The surface that the binder covers is a patch of helices lined with aromatic side chains and ringed by charged ones. It belongs to an RNA polymerase sigma-70 factor from Pedobacter antarcticus, a protein of the family that helps bacterial RNA polymerase recognise promoters. The binder is a 90-residue protein of three helices.

Target sequence: MDINSTDNIIWSHIIKGEEKAFEILFIRYYPGLIRYAKNLLPYPSDEAEDIITDAFFKIWQQRETVNIHTSVVSYLYVVVRSRIYDFYRAKRMHVPIEDALDFAGPEYLVPDHLLVYKELCMEMEYLISLLPKRTRLIYQMNRNDNITYKDIAVILDISVNSVKTHMYRAISFLKESYYASPKNSGC

Starting design, the first parent sequence: DSDDDEELEELLEEFQEEAEELREKIKNGTITEDDVAKLRRLKRRVARARRRLRAAGNSEFADDFEILLATIAFVTFLVPKYFAEKEKKQ

In silico complex, binder last:
């Protein structure tokens, strides 16, 4: 199985029980699914890994009977989303309106030469953190995890036009804020 | 710099070899509870390394460690699958 195979080809081999194909799909989407789950779950995020692993176990068991109407990536995210909602229900927690996410990071120990890199990266990451949570999630799904607008629309149960609007707002805000900084305005 | 990159490459290779050793034990049916504990410790070490690299702005190596972390997560996934299949045969 080629690691560059399309999701549809990989899925056809998974249906046949080919474990290597399942590994390729798992590794391909696990990082993005972890980020997605951590954006939606309360702190701490240890539950994200268990939710993802449990979702993949169900996907493997049901591989022969599921009918994927959209894309494979949308199917994976929808299964994970369903497990996240179950987590909130089991904890008797209200599922926040999808823009109520915590923004906090742990402190890090860094060498001096890495502090210069950290300041540059933190400026863009800081600007991204100022986006409304739903807009930020959509931006990161597209830019960090290469999920198409069509798939994001399915995953979040919104229109493609709404996805485009969120992306436009994110890009416009980031461009204006980045070029408004004195150290970036010398162009 | 190049010296830091070589240390990171060696660390990545060390973690990859450890993960592959544990994967082989699962495939051969020789995995033990101690091996599962090693797998959990390896996962934590790799996750910590990736977080430190991300915070330091070293996105290239952080991405490499992210792929490794996904691989370790898949190896971890295989453990309960292996035991579930073993129970069905008995």
């Amino acid at each position: 199985m080629d690691i560059n195979s399309t999701d549809n080809i990989i899925w056809s081999h998974i249906i046949k029980g080919e474990e290597k194909a399942f590994e390729i799909l798992f590794i391909r989407y696990y990082p993005g699914l972890i980020r997605y789950a951590k954006n939606l779950l309360p702190y701490p995020s240890d539950e994200a890994e268990d939710i993802i692993t449990d979702a993949f176990f169900k996907i493997w068991q049901q591989r022969e009977t599921v009918n994927i109407h959209t894309s494979v990536v949308s199917y994976l995210y929808v299964v994970v989303r369903s497990r996240i909602y179950d987590f909130y229900r089991a904890k008797r927690m209200h599922v926040p309106i999808e823009d109520a996410l915590d923004f906090a990071g742990p402190e890090y120990l860094v060498p001096d030469h890495l502090l210069v890199y950290k300041e540059l990266c933190m400026e863009m990451e800081y600007l991204i953190s100022l986006l409304p949570k739903r807009t930020r999630l959509i931006y990161q799904m597209n830019r960090n995890d290469n999920i198409t607008y069509k798939d994001i629309a399915v995953i979040l149960d919104i229109s493609v036009n709404s996805v485009k609007t969120h992306m436009y707002r994110a890009i416009s805000f980031l461009k204006e804020s980045y070029y408004a900084s004195p150290k970036n305005s010398g162009c | 710099d190049s010296d830091d990159d070589e240390e990171l490459e060696e660390l990545l290779e060390e973690f990859q070899e450890e993960a592959e050793e544990l994967r082989e034990k699962i495939k051969n049916g020789t995995i033990t509870e101690d091996d599962v504990a090693k797998l959990r410790r390896l996962k934590r070490r790799v996750a910590r390394a990736r977080r430190r690299l991300r915070a330091a702005g070293n996105s290239e190596f952080a991405d490499d460690f992210e792929i490794l972390l996904a691989t370790i997560a898949f190896v971890t996934f295989l453990v309960p699958k292996y035991f579930a299949e073993k129970e069905k045969k008995q």

The target's greasy centre is made of F22, F26, I27, Y30, F56, F57 and W60. Around it lie the acids E19, E23 and E49 and the base R35. The binder meets the centre mainly with helix 3, through A70, A73, F74 and F77. Charged residues work at the rim: binder R23 pairs with target E23, K43 with E49, E66 with R35, and K81 with E19. One spot looks awkward, since binder R50 sits near target K38 and both are positive.

Structures and effects alike are computed: each effect is a structure prediction model's judgement of the interface, and no experiment has confirmed any of them. Each mutant is compared with the parent sequence, which changes only when a mutant is predicted to do better.

**Mutant 1: A55->I/A56->N/F74->I**

Binder A55 and A56, near the end of helix 2, have no steady contact with the target. F74, in the middle of helix 3, packs against target F22, E23 and F26. State how the A55->I/A56->N/F74->I substitution alters the interaction between binder and target.

Prediction: The interaction is greatly diminished. The model no longer settles on a position for the binder, so no new contacts can be read. Isoleucine is greasy but not aromatic, and losing the ring at 74 may matter among the target's phenylalanines, though three mutations came together. The parent sequence stays as it was.

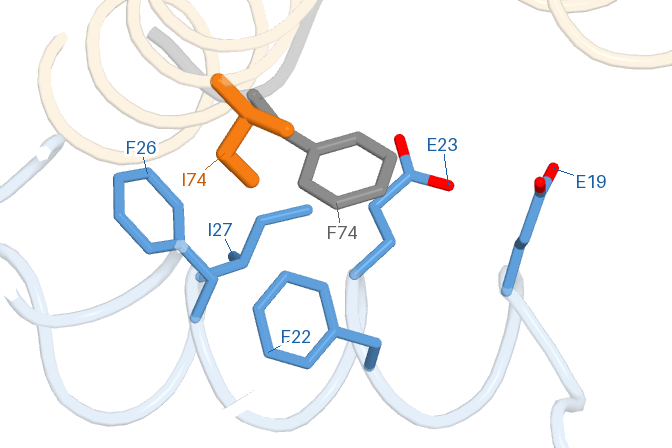
Close-up of F74->I, with the old side chain in gray, the new one in orange and target residues E19, F22, E23, F26 and I27 in blue. Each close-up shows one of several predicted models, with close polar atoms joined by dashes; the text counts only contacts that most of the models share.

**Mutant 2: R51->Y/F74->R/K81->N**

Binder R51, on helix 2, makes no steady contact. F74 packs on target F22, E23 and F26. K81, near the end of helix 3, forms a salt bridge with target E19 and lies against W60. May I ask whether this mutant binds the target less or more avidly than the parent sequence?

Prediction: Far less avidly. Again the binder has no reliable placement. Two losses probably add up here: a charged side chain replaces a greasy one at 74, and the positive charge facing E19 disappears at 81. Their shares cannot be separated. The parent sequence is kept.

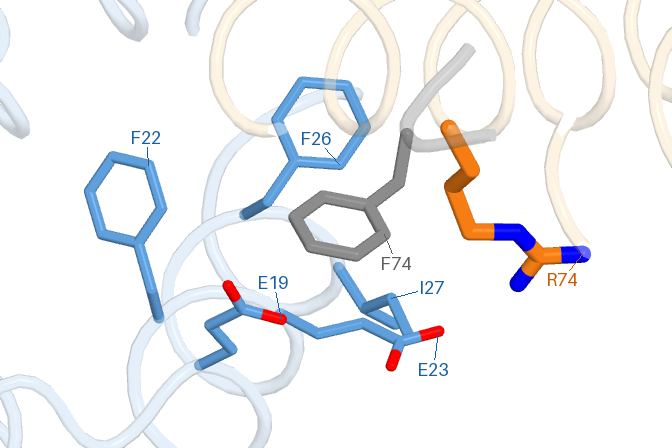
Close-up of F74->R, with target residues E19, F22, E23, F26 and I27.

**Mutant 3: E66->F/I67->L**

Both positions lie in the first half of helix 3. Binder E66 packs on target P31 and pairs with R35, while I67 only grazes I27. Briefly: E66->F/I67->L and binding?

Prediction: Impairs it. F66 still rests on P31 but, having no charge, cannot pair with R35. L67 touches I27 as lightly as before. Elsewhere binder L78 lets go of target E19, while K81 now packs on that residue. The lost salt bridge is the likeliest cause. The parent sequence is unchanged.

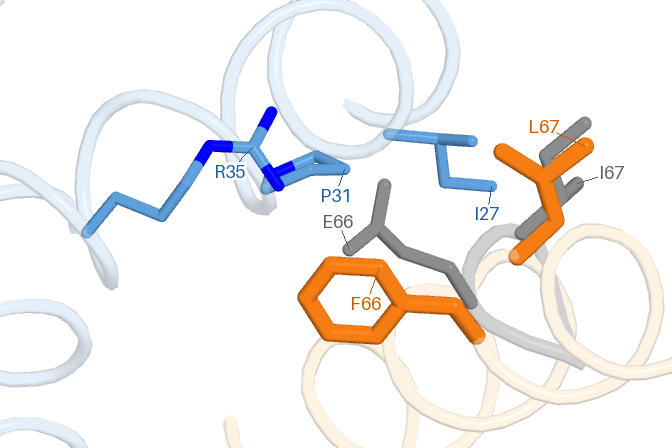
Close-up of E66->F and I67->L, with target residues I27, P31 and R35.

**Mutant 4: D4->E/R51->E/A73->G**

Binder D4, near the start of helix 1, and R51, on helix 2, have no steady contact. A73, on helix 3, packs on target F26 and Y30. Should I prioritize this mutant when choosing which binders to make?

Prediction: No particular reason; expected binding is about the same. G73 retains only a faint touch on F26, as its missing side chain would suggest. Against that, binder F74 reaches target E19 and P80 packs on F57, which may offset the loss. The two glutamates make no steady contact. The mutant is not carried forward.

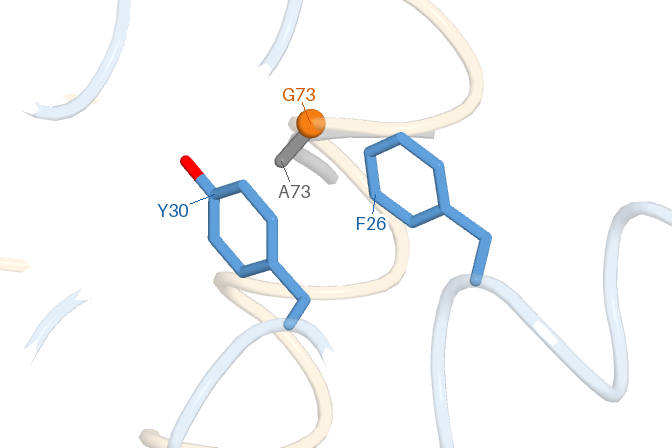
Close-up of A73->G, with target residues F26 and Y30.

**Mutant 5: A56->E/A70->G/A73->S**

Binder A56 is without steady contact. A70 packs on target I27 and Y30, and A73, one helical turn further along helix 3, on F26 and Y30. State how the A56->E/A70->G/A73->S substitution alters the interaction.

Prediction: The interaction is greatly diminished. The whole binder shifts on the target. S73 keeps both of its neighbours, but G70 only brushes F26 and I27, and the contacts of binder E66 with R35 and L78 with E19 are gone. The lost methyl group at 70 is a reasonable suspect, not a proven one. The parent sequence stands.

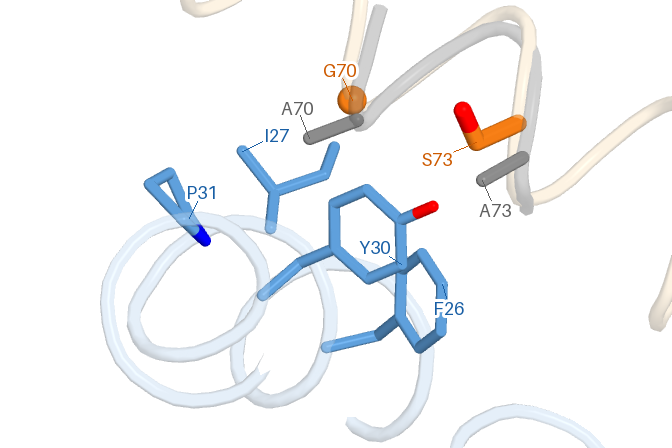
Close-up of A70->G and A73->S, with target residues F26, I27, Y30 and P31.

**Mutant 6: F74->Q/F77->L**

These are the two large aromatics of binder helix 3. F74 packs on target F22, E23 and F26, and F77 on F22, T53, F57 and W60. Does the F74->Q/F77->L mutant bind less or more avidly than the parent sequence?

Prediction: Far less avidly. No dependable placement survives. Both rings are lost at once, one to a polar side chain and one to a smaller greasy one, so the greasy centre probably loses much of its cover. Which loss costs more is not shown. The parent sequence remains.

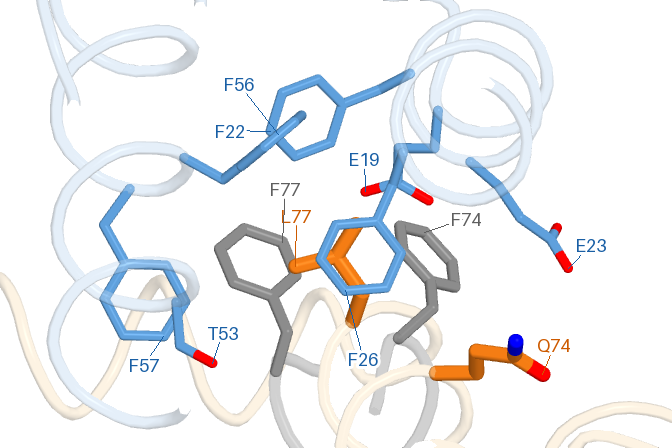
Close-up of F77->L and F74->Q, with target residues E19, F22, E23, F26, T53, F56 and F57.

**Mutant 7: K27->H/D64->K**

Binder K27, towards the end of helix 1, just grazes target E19. D64, early in helix 3, has no steady contact. Briefly: K27->H/D64->K and binding?

Prediction: Improves it. H27 forms a hydrogen bond with target E19, and binder F74 now packs on E19 too. K64 still makes no steady contact. The new hydrogen bond plausibly helps, although the contacts cannot rule out a contribution from K64. Both mutations are carried forward, and this mutant becomes the parent sequence.

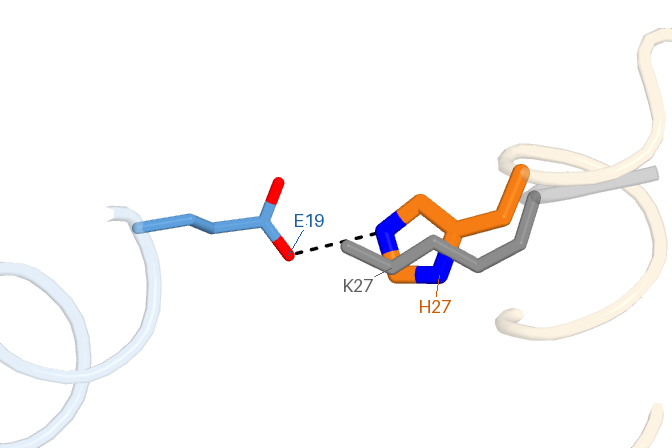
Close-up of K27->H, with target residue E19.

**Mutant 8: T71->A/A73->M**

In the new parent sequence, binder T71 lightly touches target E23 and I27, and A73 packs on F26 and Y30. Both are on helix 3. Should I prioritize T71->A/A73->M?

Prediction: No, deprioritize it; binding is expected to fall. The contacts do not explain why. A71 packs more firmly on I27, and M73 keeps F26 and Y30 while adding E49. More contact here does not bring a better result. The parent sequence is retained.

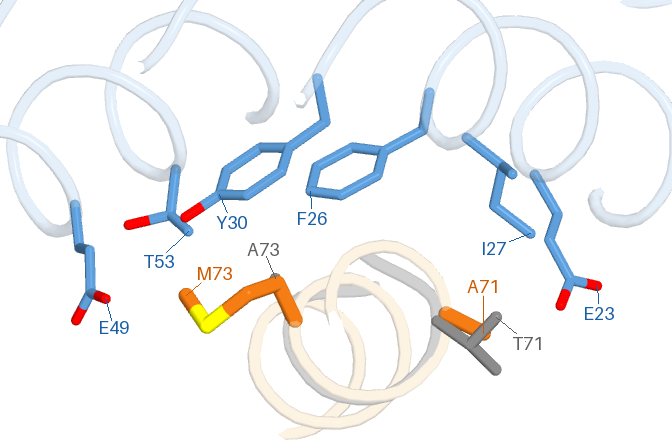
Close-up of A73->M and T71->A, with target residues E23, F26, I27, Y30, E49 and T53.

**Mutant 9: A55->S/E66->D/F77->Y**

Binder A55 grazes target Y117. E66 packs on P31 and pairs with R35. F77 packs on F22, T53, F56, F57 and W60. State how these three mutations alter the interaction.

Prediction: The interaction is diminished. Y77 keeps only T53 of its five neighbours, and D66 merely brushes P31 and R35. S55 loses its light touch, binder L78 leaves E19, and K81 leaves W60. Tyrosine's added polar group may suit this greasy pocket poorly, and aspartate is shorter than glutamate, but the effects are mixed. The parent sequence stays.

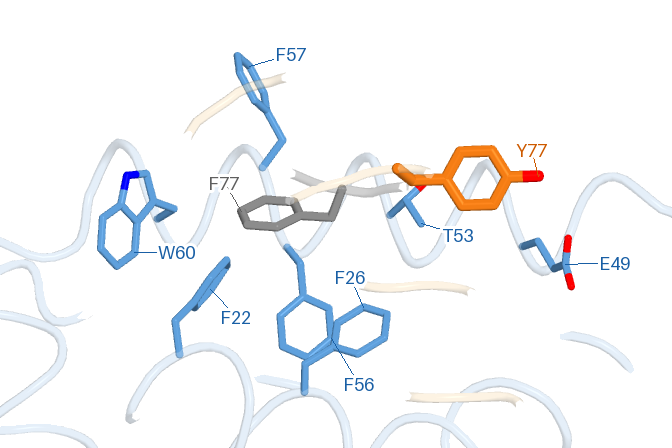
Close-up of F77->Y, with target residues F22, F26, E49, T53, F56, F57 and W60.

**Mutant 10: A55->W/A70->F**

Binder A55 has its slight contact with target Y117, and A70 packs on I27, Y30 and P31. Would this mutant bind less or more avidly than the parent sequence?

Prediction: Less avidly. F70 holds on to Y30 and P31 but loses I27, and binder E66 loses both P31 and its salt bridge with R35. W55 makes no steady contact. H27 does pack on E19, without rescuing the result. Phenylalanine is probably too bulky for the place alanine fills. The parent sequence is kept.

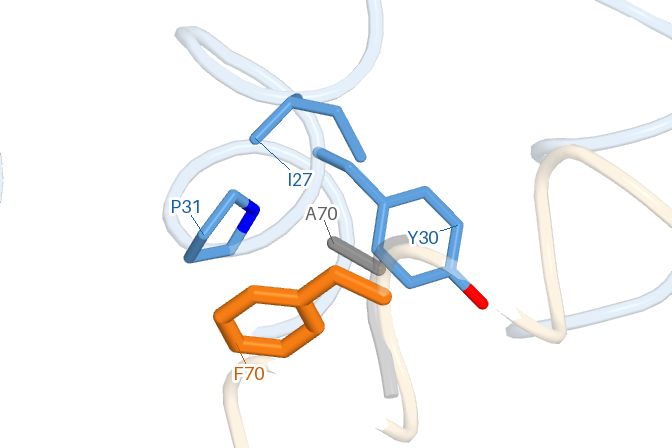
Close-up of A70->F, with target residues I27, Y30 and P31.

**Mutant 11: F74->H/P80->W**

Binder F74 now packs on target E19, F22, E23 and F26. P80, near the end of helix 3, slightly touches F57. Briefly: F74->H/P80->W and binding?

Prediction: Impairs it severely. The binder cannot be placed with confidence. Histidine has a ring, but a more polar one than phenylalanine, which may not satisfy the greasy surroundings of 74. The part played by W80 is unknown. The parent sequence does not change.

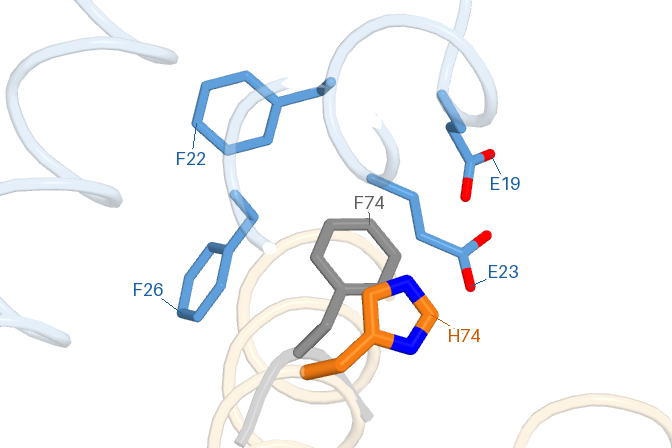
Close-up of F74->H, with target residues E19, F22, E23 and F26.

**Mutant 12: A70->M/F74->M**

On helix 3, binder A70 packs on target I27, Y30 and P31, and F74 on E19, F22, E23 and F26. Should I prioritize A70->M/F74->M?

Prediction: No, deprioritize it; binding is expected to fall sharply. No trustworthy arrangement is left to inspect. Methionine is greasy, so greasiness alone seems not to be enough: 70 may need something smaller and 74 something aromatic. The pair was changed together, so neither point is isolated. The parent sequence holds.

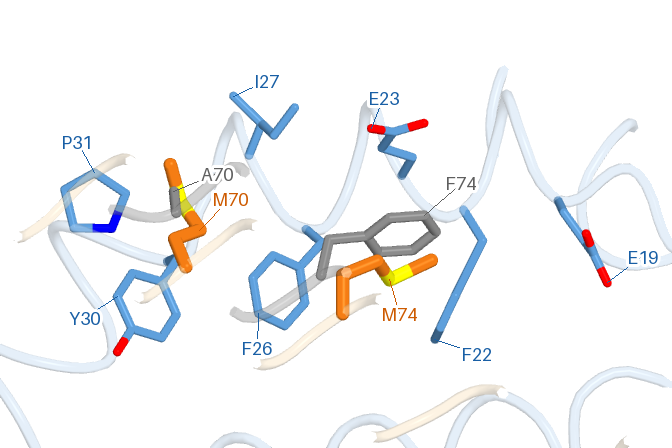
Close-up of F74->M and A70->M, with target residues E19, F22, E23, F26, I27, Y30 and P31.

**Mutant 13: F74->Q/A84->R/E85->K**

Binder F74 has the same four neighbours, E19, F22, E23 and F26 of the target. A84 and E85, at the far end of helix 3, faintly touch F57 and W60 respectively. State how this substitution alters the interaction.

Prediction: The interaction is greatly diminished. Once more the model finds no position it trusts. A polar, ringless side chain at 74 is the likeliest problem, though the two new positive charges may contribute. The parent sequence is unaffected.

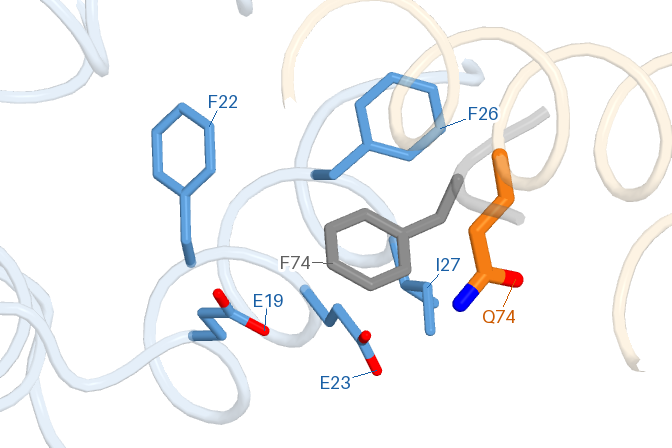
Close-up of F74->Q, with target residues E19, F22, E23, F26 and I27.

**Mutant 14: R23->E/K43->T/P80->K**

Binder R23, on helix 1, pairs with target E23, and K43, on helix 2, with E49. P80 just reaches F57. Is this mutant a less or more avid binder than the parent sequence?

Prediction: Less avid. K80 gains a salt bridge with target D50 and packs on T53, but E23 and T43 of the binder make no steady contact. The hydrogen bond from H27 to E19 and the packing of F74 on E19 also go. Placing a negative charge opposite target E23 and removing the positive one near E49 probably outweigh the gain at 80. The parent sequence remains in place.

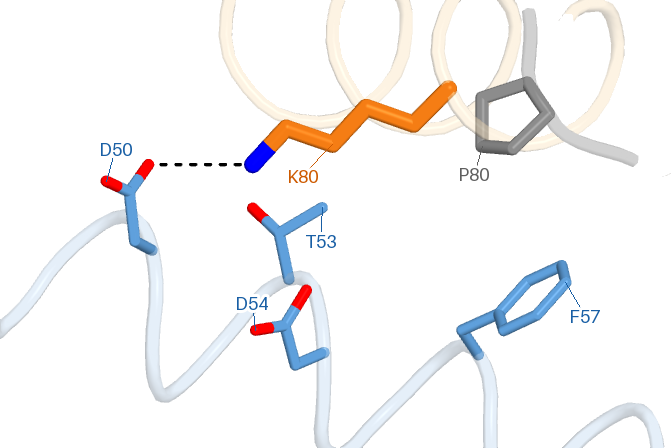
Close-up of P80->K, with target residues D50, T53, D54 and F57.

**Mutant 15: R23->K/P80->Y/K81->R**

Binder R23 pairs with target E23. P80 lightly touches F57. K81 pairs with E19 and packs on W60. Briefly: R23->K/P80->Y/K81->R and binding?

Prediction: Improves it. K23 and R81 preserve the salt bridges with E23 and E19, Y80 packs on T53, and R81 lies on F57 instead of W60. Binder F77 gains F26, while F74 gives up E19. Kept charges plus a larger side chain at 80 offer a likely reason, with no single mutation isolated. All three are carried forward, and this mutant is the new parent sequence.

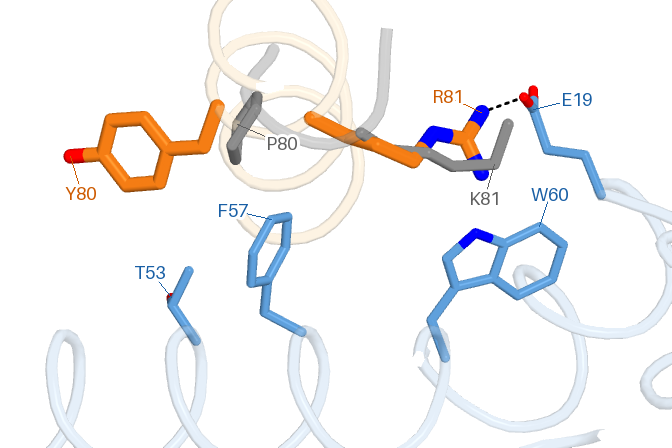
Close-up of K81->R and P80->Y, with target residues E19, T53, F57 and W60.

**Mutant 16: I67->V/A70->G/A84->L**

Binder I67 grazes target I27 and P31, A70 packs on I27, Y30 and P31, and A84 packs on F57. All are on helix 3. Should I prioritize this mutant?

Prediction: No, deprioritize it; binding is expected to fall sharply. V67 has no steady contact, G70 only skims F26 and Y30, and binder E66 loses its salt bridge with R35. L84 still packs on F57. Smaller side chains at 67 and 70 probably leave the surface around I27 poorly covered. The parent sequence stays.

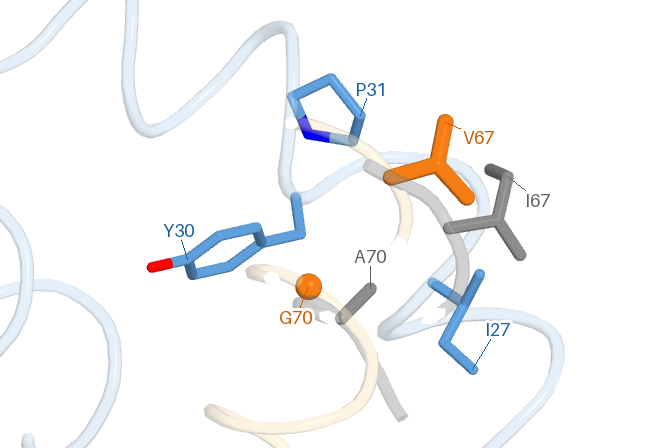
Close-up of A70->G and I67->V, with target residues I27, Y30 and P31.

**Mutant 17: S59->F/A73->M**

Binder S59, at the start of helix 3, has no steady contact, and A73 packs on target F26 and Y30. State how S59->F/A73->M alters the interaction.

Prediction: It leaves the interaction about unaltered. M73 adds E49 to its two neighbours and F59 brushes E125, while binder F77 loses F26. The small gains and the loss may simply cancel. The parent sequence is not replaced.

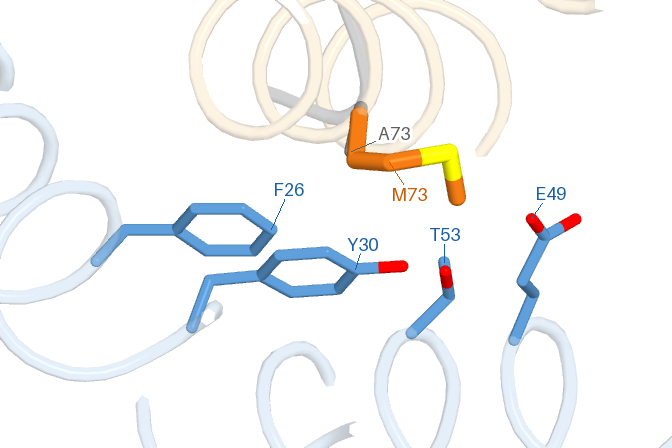
Close-up of A73->M, with target residues F26, Y30, E49 and T53.

**Mutant 18: T71->A/K88->A**

Binder T71, on helix 3, lightly touches target I27, and K88, close to the chain's end, lightly touches Q61. Does this mutant bind less or more avidly than the parent sequence?

Prediction: About equally avidly. A71 keeps the same light touch on I27, and A88 loses the one on Q61. Neither residue had much contact to lose, which fits the result. The parent sequence stands.

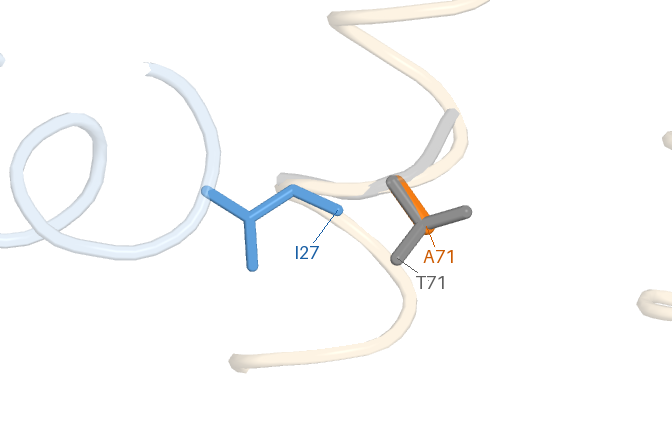
Close-up of T71->A, with target residue I27.

**What this target wants**

The best design by these predictions is the parent sequence formed at mutant 15. It differs from the start by R23->K, K27->H, D64->K, P80->Y and K81->R.

Final design: DSDDDEELEELLEEFQEEAEELKEKIHNGTITEDDVAKLRRLKRRVARARRRLRAAGNSEFADKFEILLATIAFVTFLVYRYFAEKEKKQ

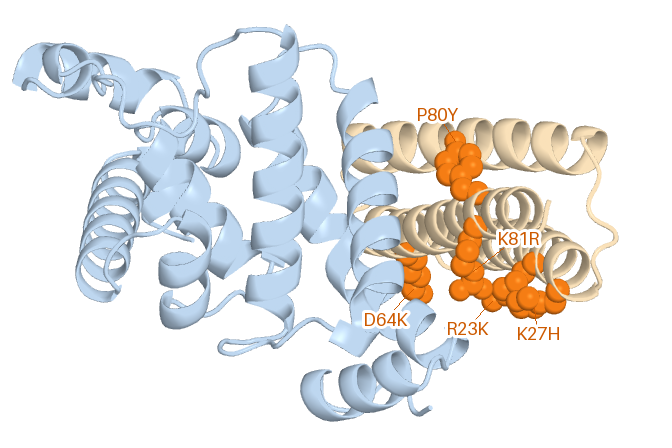
The whole final complex, with the target in pale blue, the binder in pale orange and the side chains that differ from the start as orange spheres.

The predictions favor a greasy, aromatic stripe on binder helix 3. Position 74 should stay phenylalanine: isoleucine, arginine, glutamine, histidine and methionine all accompany a large loss, though never as the only mutation. Phenylalanine also looks best at 77, where leucine and tyrosine both appear in weaker mutants.

Alanine is favored at 70. Glycine, phenylalanine and methionine all come with losses, which suggests a snug place that needs a small side chain but not an empty one. Position 73 is more forgiving: glycine leaves binding about level, and methionine is level in one mutant and worse in another.

The rim wants matched charge. Keep a positive residue at 23 for target E23, at 43 for E49 and at 81 for E19, and glutamate at 66 for R35. Histidine at 27 appears to suit E19, and tyrosine at 80 appears in a better mutant, where it packs on T53. Each of these lessons rests on mutations made in company, so each is a lead to test alone.

Avoid polar or charged side chains at 74, lost or reversed charges at the rim, and bulk at 70. Do not count contacts as success either: methionine at 73 touches more of the target without any predicted gain.